# Mutating an antibody Fv against small ribosomal subunit protein bS20

The target, bS20 from a Nitrospirota bacterium: MAQKKLKRSISGLKRIRQSKKHNLVNTAVKSEIKTLVKKLNSAITTGVKEDIHSSLLKATRALSKASSSGVLHKNTSSRKISRISKSAHKVLSS

The starting Fv, numbered sequentially along its heavy (H:) and light (L:) chains: VH: QVQLVQSGAEVKKPGSSVKVSCKASGGSFSRYEISWVRQAPGQGLEWMGGIYLLQDEINYAQKFQGRVTITADESTSTAYMELSSLRSEDTAVYYCARSIVYFVQITIDVWGKGTTVTVSS VL: QSVLTQPPSVSAAPGQKVTISCSGSSSNFADSDVSWYQQLPGTAPKLLIYDNKERPSGIPDRFSGSKSGTSATLGITGLQTGDEADYYCGTTEDDDDARMVFGGGTKLTVL

Every structure and effect on binding here comes from computation, not experiment.

## Step 1: L:D33S + L:D96E

Introducing L:D33S + L:D96E is predicted to impair binding. In the starting design, our first parent, L:D33 in CDR-L1 forms a salt bridge with target K34, and L:D96 in CDR-L3 forms one with target R79. Serine removes a charge, while glutamate moves one farther out. The variant cannot be placed reliably on the target, so its contacts are unknown.

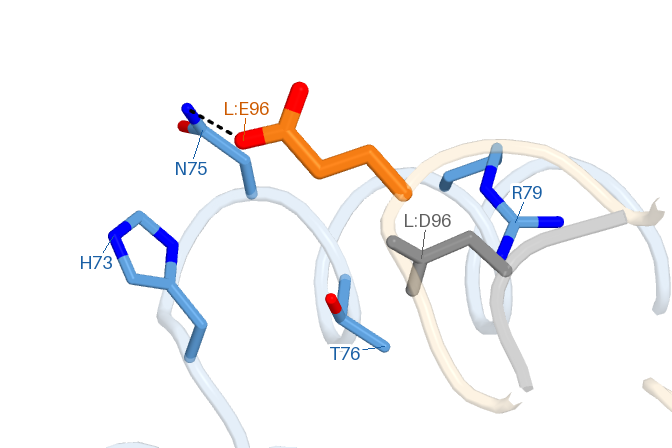
L:D96E near target T76 and R79, with the old side chain gray, the new one orange and target residues blue. Each close-up shows one of several predicted models, with close polar atoms joined by dashes; the text counts only contacts that most of the models share.

## Step 2: H:Y102K

So here's the deal with H:Y102K: it is expected to bind worse. The CDR-H3 tyrosine rests against target N41. Lysine trades that ring for a positive charge near target K38, plausibly a poor match, though the modelled complex is too uncertain to confirm this.

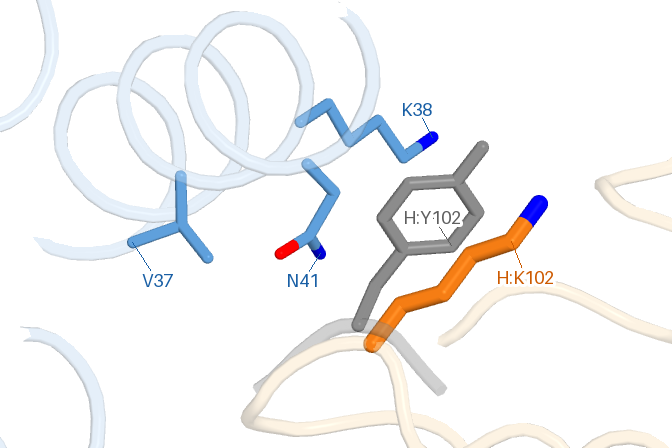
H:Y102K beside target V37, K38 and N41.

## Step 3: H:L53P + H:F103Y

The predicted affinity of H:L53P + H:F103Y stays about level with the parent's. In CDR-H2, proline preserves the backbone hydrogen bond to target K90. In CDR-H3, phenylalanine only grazes target V37 and K80, whereas tyrosine nestles against both, plus I33 and L63. However, contacts with target V91, N41 and K34 drop away elsewhere, perhaps cancelling the gain. The parent stays.

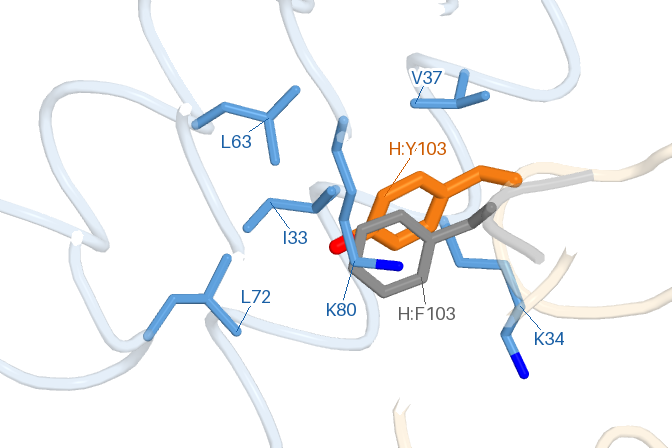
H:F103Y among target I33, V37, L63 and K80.

## Step 4: H:V101N + H:Y102W

If we introduce H:V101N + H:Y102W, the model shows tighter binding. Valine at H:101 hardly reaches target N41, but asparagine hydrogen-bonds to it and leans on target K38. Tryptophan actually makes less contact with N41 than tyrosine did. Elsewhere, H:R31, H:Q55 and H:F103 gain contacts with target T45, S87 and R83, respectively, so the benefit may come from a better overall fit. Both mutations carry forward into the new parent.

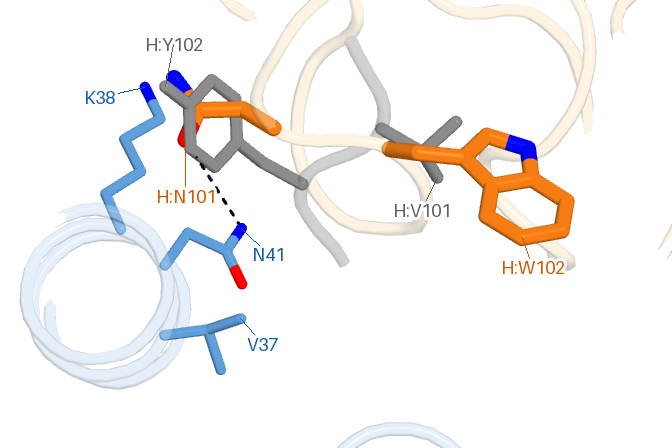
H:V101N + H:Y102W alongside target V37, K38 and N41.

## Step 5: L:S32T + L:D96F

The binder bearing L:S32T + L:D96F is predicted to stick less well than the parent. Serine and threonine at L:32 both just brush target K34. Phenylalanine at L:96 settles against target I33, L72 and K80, but gives up the salt bridge to R79. The added packing may not repay the lost charge pair.

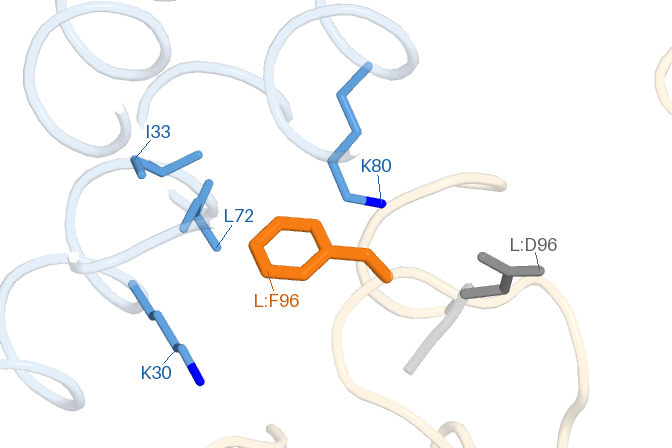
L:D96F near target I33, L72 and K80, with the old binder overlaid on the new pose.

## Step 6: L:D33G

L:D33G is a worse binder than the parent in the prediction. Here the aspartate bridges target K34 and K38, while glycine makes no lasting contact. L:D51 picks up a salt bridge to K34, but L:D31 loses its backbone hydrogen bond there. The position seems to need a side chain that engages the target.

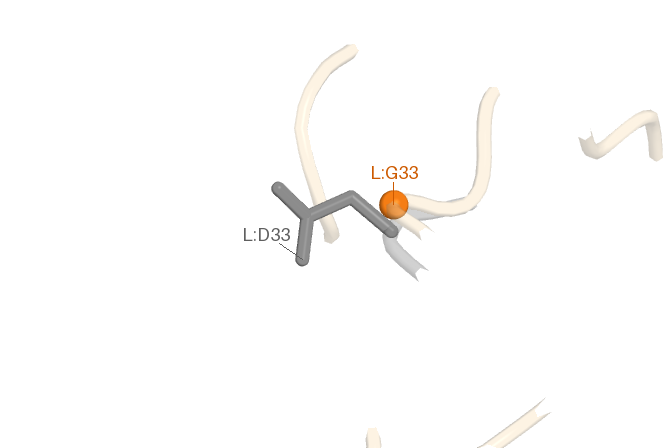
L:D33G, with the old binder overlaid on the new pose and no target residue close enough to draw.

## Step 7: H:Q55T + H:V104I

Introducing H:Q55T + H:V104I improves predicted binding. Threonine in CDR-H2 keeps the backbone hydrogen bond to target K86 and lies against K86 and S87, while H:Y52 takes over glutamine's hydrogen bond to S87. In CDR-H3, isoleucine meets the same target K34, V37 and K38 as valine, with an extra carbon that suits valine and the greasy stems of lysines.

Polar links to target T45 and K90 disappear, so snugger packing may outweigh them, though we cannot tell which mutation helps. Both join the parent.

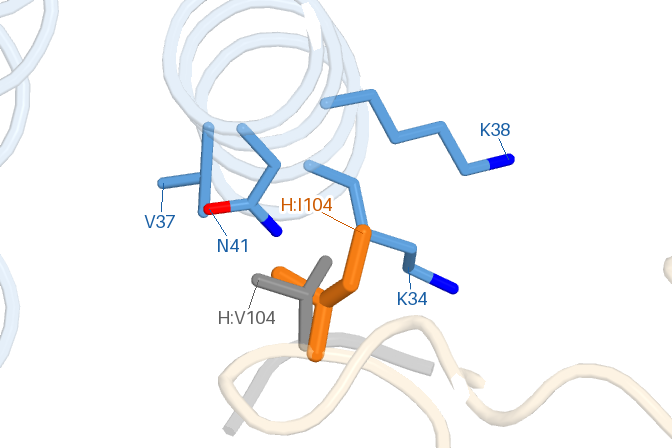
H:V104I against target K34, V37 and K38.

## Step 8: H:L54A + L:S32N

As for H:L54A + L:S32N, it is expected to bind worse. The CDR-H2 leucine covers target S87 and K90, but alanine reaches only S87. Asparagine at L:32 skims target K34 just as serine did. Other heavy-chain residues gain contacts with target K90 and V91, apparently too little to replace the leucine.

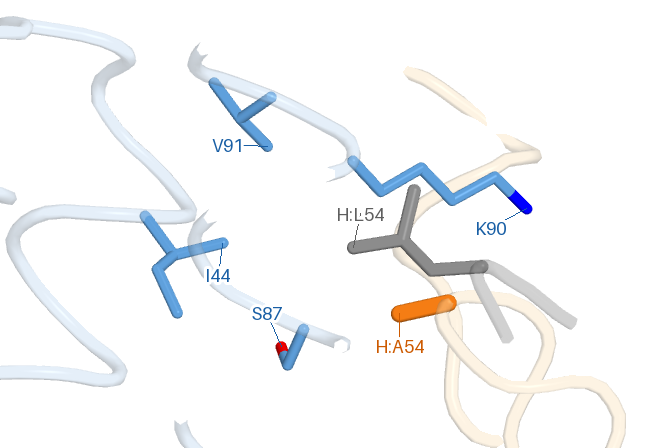
H:L54A facing target S87, K90 and V91.

## Step 9: H:Y52A + L:D51T

The computed affinity of H:Y52A + L:D51T sinks below the parent's. Tyrosine in CDR-H2 both presses against target S87 and hydrogen-bonds to it, and alanine does neither. In CDR-L2, threonine reduces a salt bridge with target K38 to a glancing touch. Either loss could explain the result.

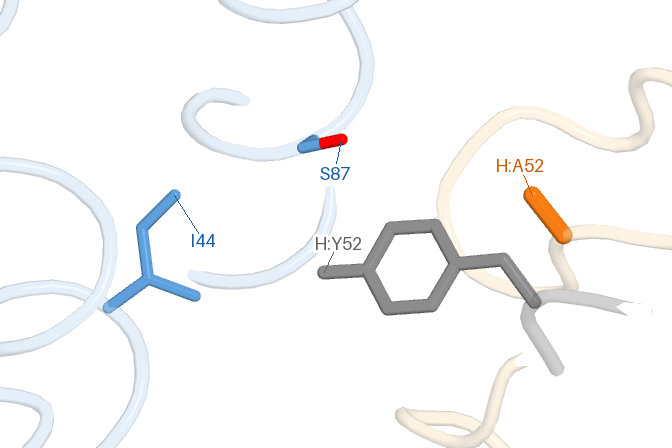
H:Y52A near target I44 and S87.

## Step 10: L:D33W

With L:D33W, we see tighter predicted binding. The salt bridge to target K34 gives way to a tryptophan lying against that lysine, and L:D96 gains a backbone hydrogen bond to target K80. A broad ring can cover a lysine's hydrocarbon stem, which may be worth more than an exposed charge pair. Together with the glycine result, this suggests that L:33 needs contact rather than charge as such. This variant becomes the parent.

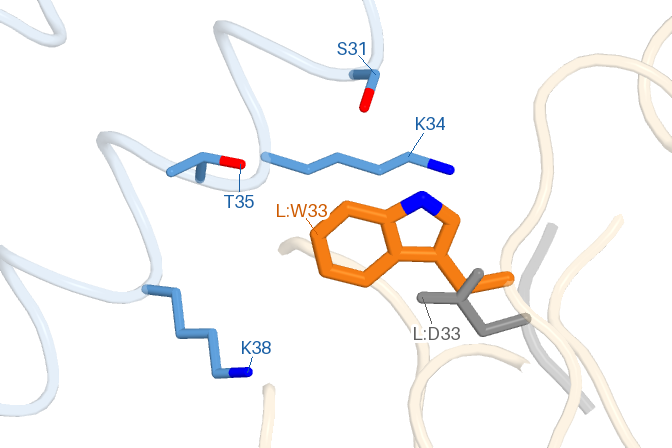
L:D33W beside target S31, K34, T35 and K38.

## Step 11: H:L54F + H:N101D

The binder bearing H:L54F + H:N101D sticks far worse than the parent in the model. Leucine now spans target S87, K90 and V91, and phenylalanine lets go of V91. H:N101 only grazes target N41 in this parent, while aspartate pairs with target R83 in a repositioned complex.

H:Y52 and H:T55 lose their packing with target S87, and H:R31 its hydrogen bond to I44. The new charge or the bulkier ring may be dislodging an otherwise good fit.

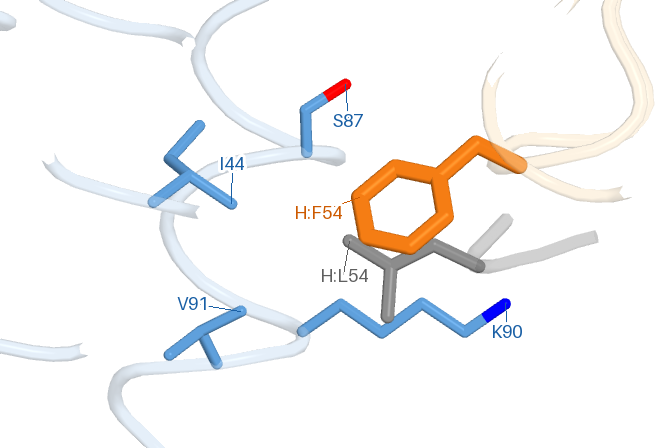
H:L54F near target I44, S87, K90 and V91.

## Step 12: H:L54A

On its own, H:L54A makes a worse predicted binder than the parent. Alanine keeps target S87 but misses K90 and V91, while H:R31 loses target I44 and H:F103 loses S87. This isolates a cost of shortening the leucine, which appears to support its neighbors' contacts as well as its own.

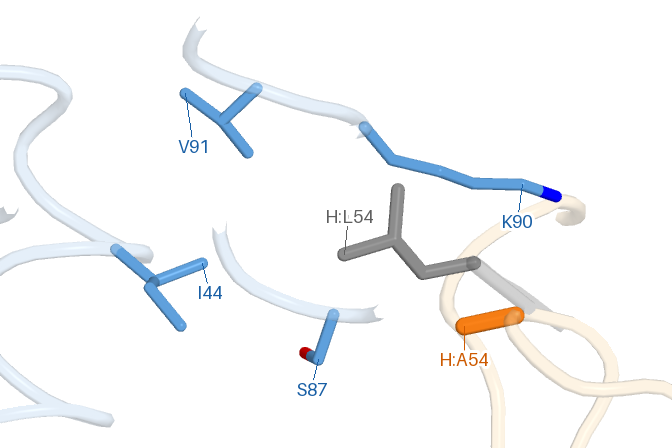
H:L54A opposite target I44, S87, K90 and V91.

## Step 13: H:D56G

Introducing H:D56G has essentially no effect on predicted binding. This CDR-H2 aspartate lost its salt bridge to target K90 in step 7, and neither it nor glycine holds the target now, so there is probably little to lose. L:D96 drops its backbone hydrogen bond to target K80 without evident cost. The parent keeps its aspartate.

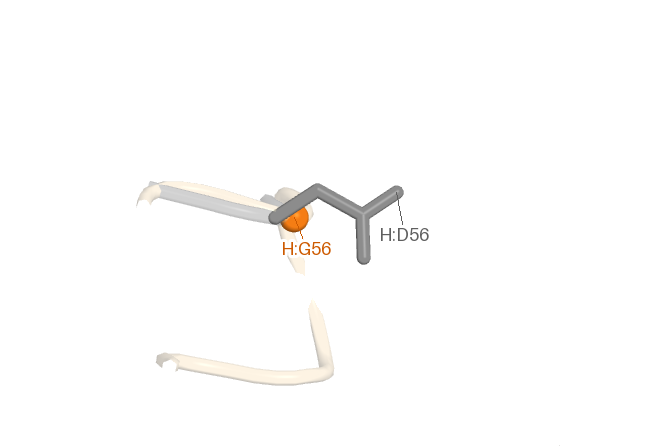
H:D56G, with no target residue near enough to draw.

## Step 14: L:D96Y + L:D97L

Here's the story with L:D96Y + L:D97L: it is expected to bind far worse. These CDR-L3 aspartates form salt bridges with target R79 and K80, respectively. Tyrosine instead lies along target T76 and R79, with a backbone hydrogen bond to R79, and leucine scarcely reaches R79. H:W102 also loses its backbone hydrogen bond to target N41. As in step 5, this basic patch seems to prefer acids to hydrophobic bulk.

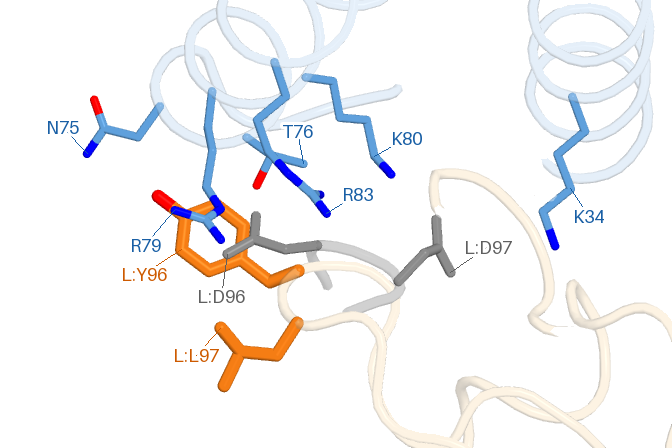
L:D96Y + L:D97L near target T76, R79, K80 and R83.

## Step 15: H:N101R + H:W102Y

The predicted affinity of H:N101R + H:W102Y falls far below the parent's. The binder sits differently, with arginine leaving the edge of target N41 and landing near the like charges of target K80 and R83. Tyrosine rests on target K38, and tryptophan's backbone bond to N41 is gone.

As in step 11, contacts with target I44 and S87 are lost. Repulsion may contribute, but both charges tried at H:101 accompany a displaced binder, hinting that a compact, neutral residue fits best.

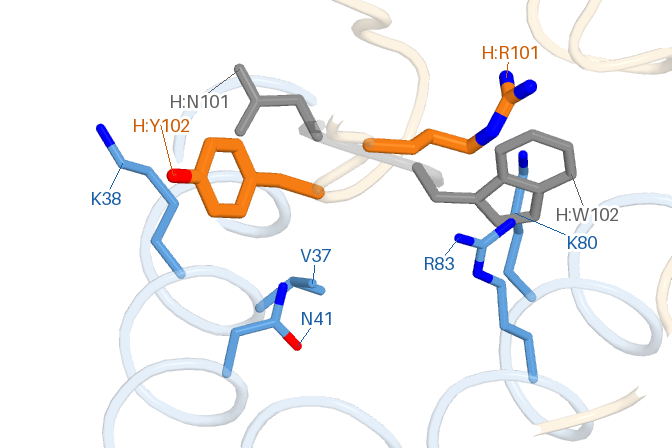
H:N101R + H:W102Y with target K38, N41, K80 and R83, the old binder overlaid on the new pose.

## Step 16: H:Y52N + L:W33Y

If we introduce H:Y52N + L:W33Y, the prediction is looser binding. Asparagine, like alanine earlier, loses the hold of H:Y52 on target S87. Tyrosine at L:33 still lies against target K34, so the heavy-chain mutation is the likelier cause, although the smaller ring could also matter.

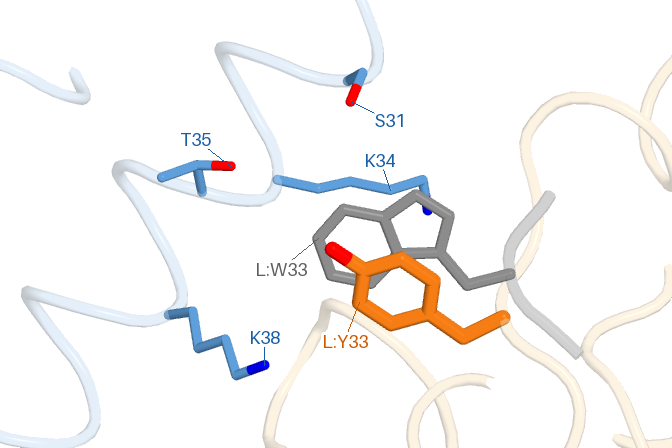
L:W33Y beside target S31, K34, T35 and K38.

## What this target wants from a binder

The best design is the parent from step 10, carrying H:Q55T + H:V101N + H:Y102W + H:V104I + L:D33W. It has a confidently modelled interface and is predicted to bind far better than the start.

Its sequence: VH: QVQLVQSGAEVKKPGSSVKVSCKASGGSFSRYEISWVRQAPGQGLEWMGGIYLLTDEINYAQKFQGRVTITADESTSTAYMELSSLRSEDTAVYYCARSINWFIQITIDVWGKGTTVTVSS VL: QSVLTQPPSVSAAPGQKVTISCSGSSSNFADSWVSWYQQLPGTAPKLLIYDNKERPSGIPDRFSGSKSGTSATLGITGLQTGDEADYYCGTTEDDDDARMVFGGGTKLTVL

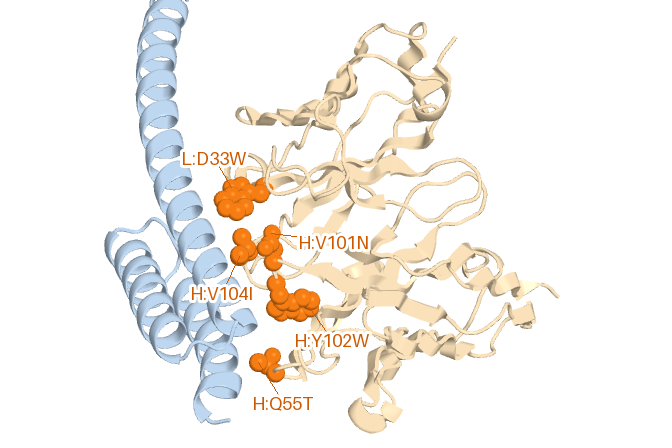
The final complex, with the target pale blue, the binder pale orange and side chains that differ from the start as orange spheres.

The predictions favor meeting this basic, helical surface with both acids and close packing. Keep the acids at L:D96 and L:D97, facing target R79 and K80. The best design also pairs L:D31 with target K30, L:D51 with K38 and H:E57 with R83, though none was tested alone.

Around target K34, V37 and K38, the models favor a large aromatic at L:W33, with branched, hydrophobic H:I104 nearby. Around target K86 to V91, they favor the ring and hydroxyl of H:Y52, the reach of H:L54 and a compact H:T55. Near target N41, neutral H:N101 and aromatic H:W102 do well as a pair.

The changes to avoid, by these predictions, are shrinking H:52 or H:54, stripping the side chain from L:33, replacing the CDR-L3 acids with hydrophobes, and placing a charge at H:101 or a lysine at H:102.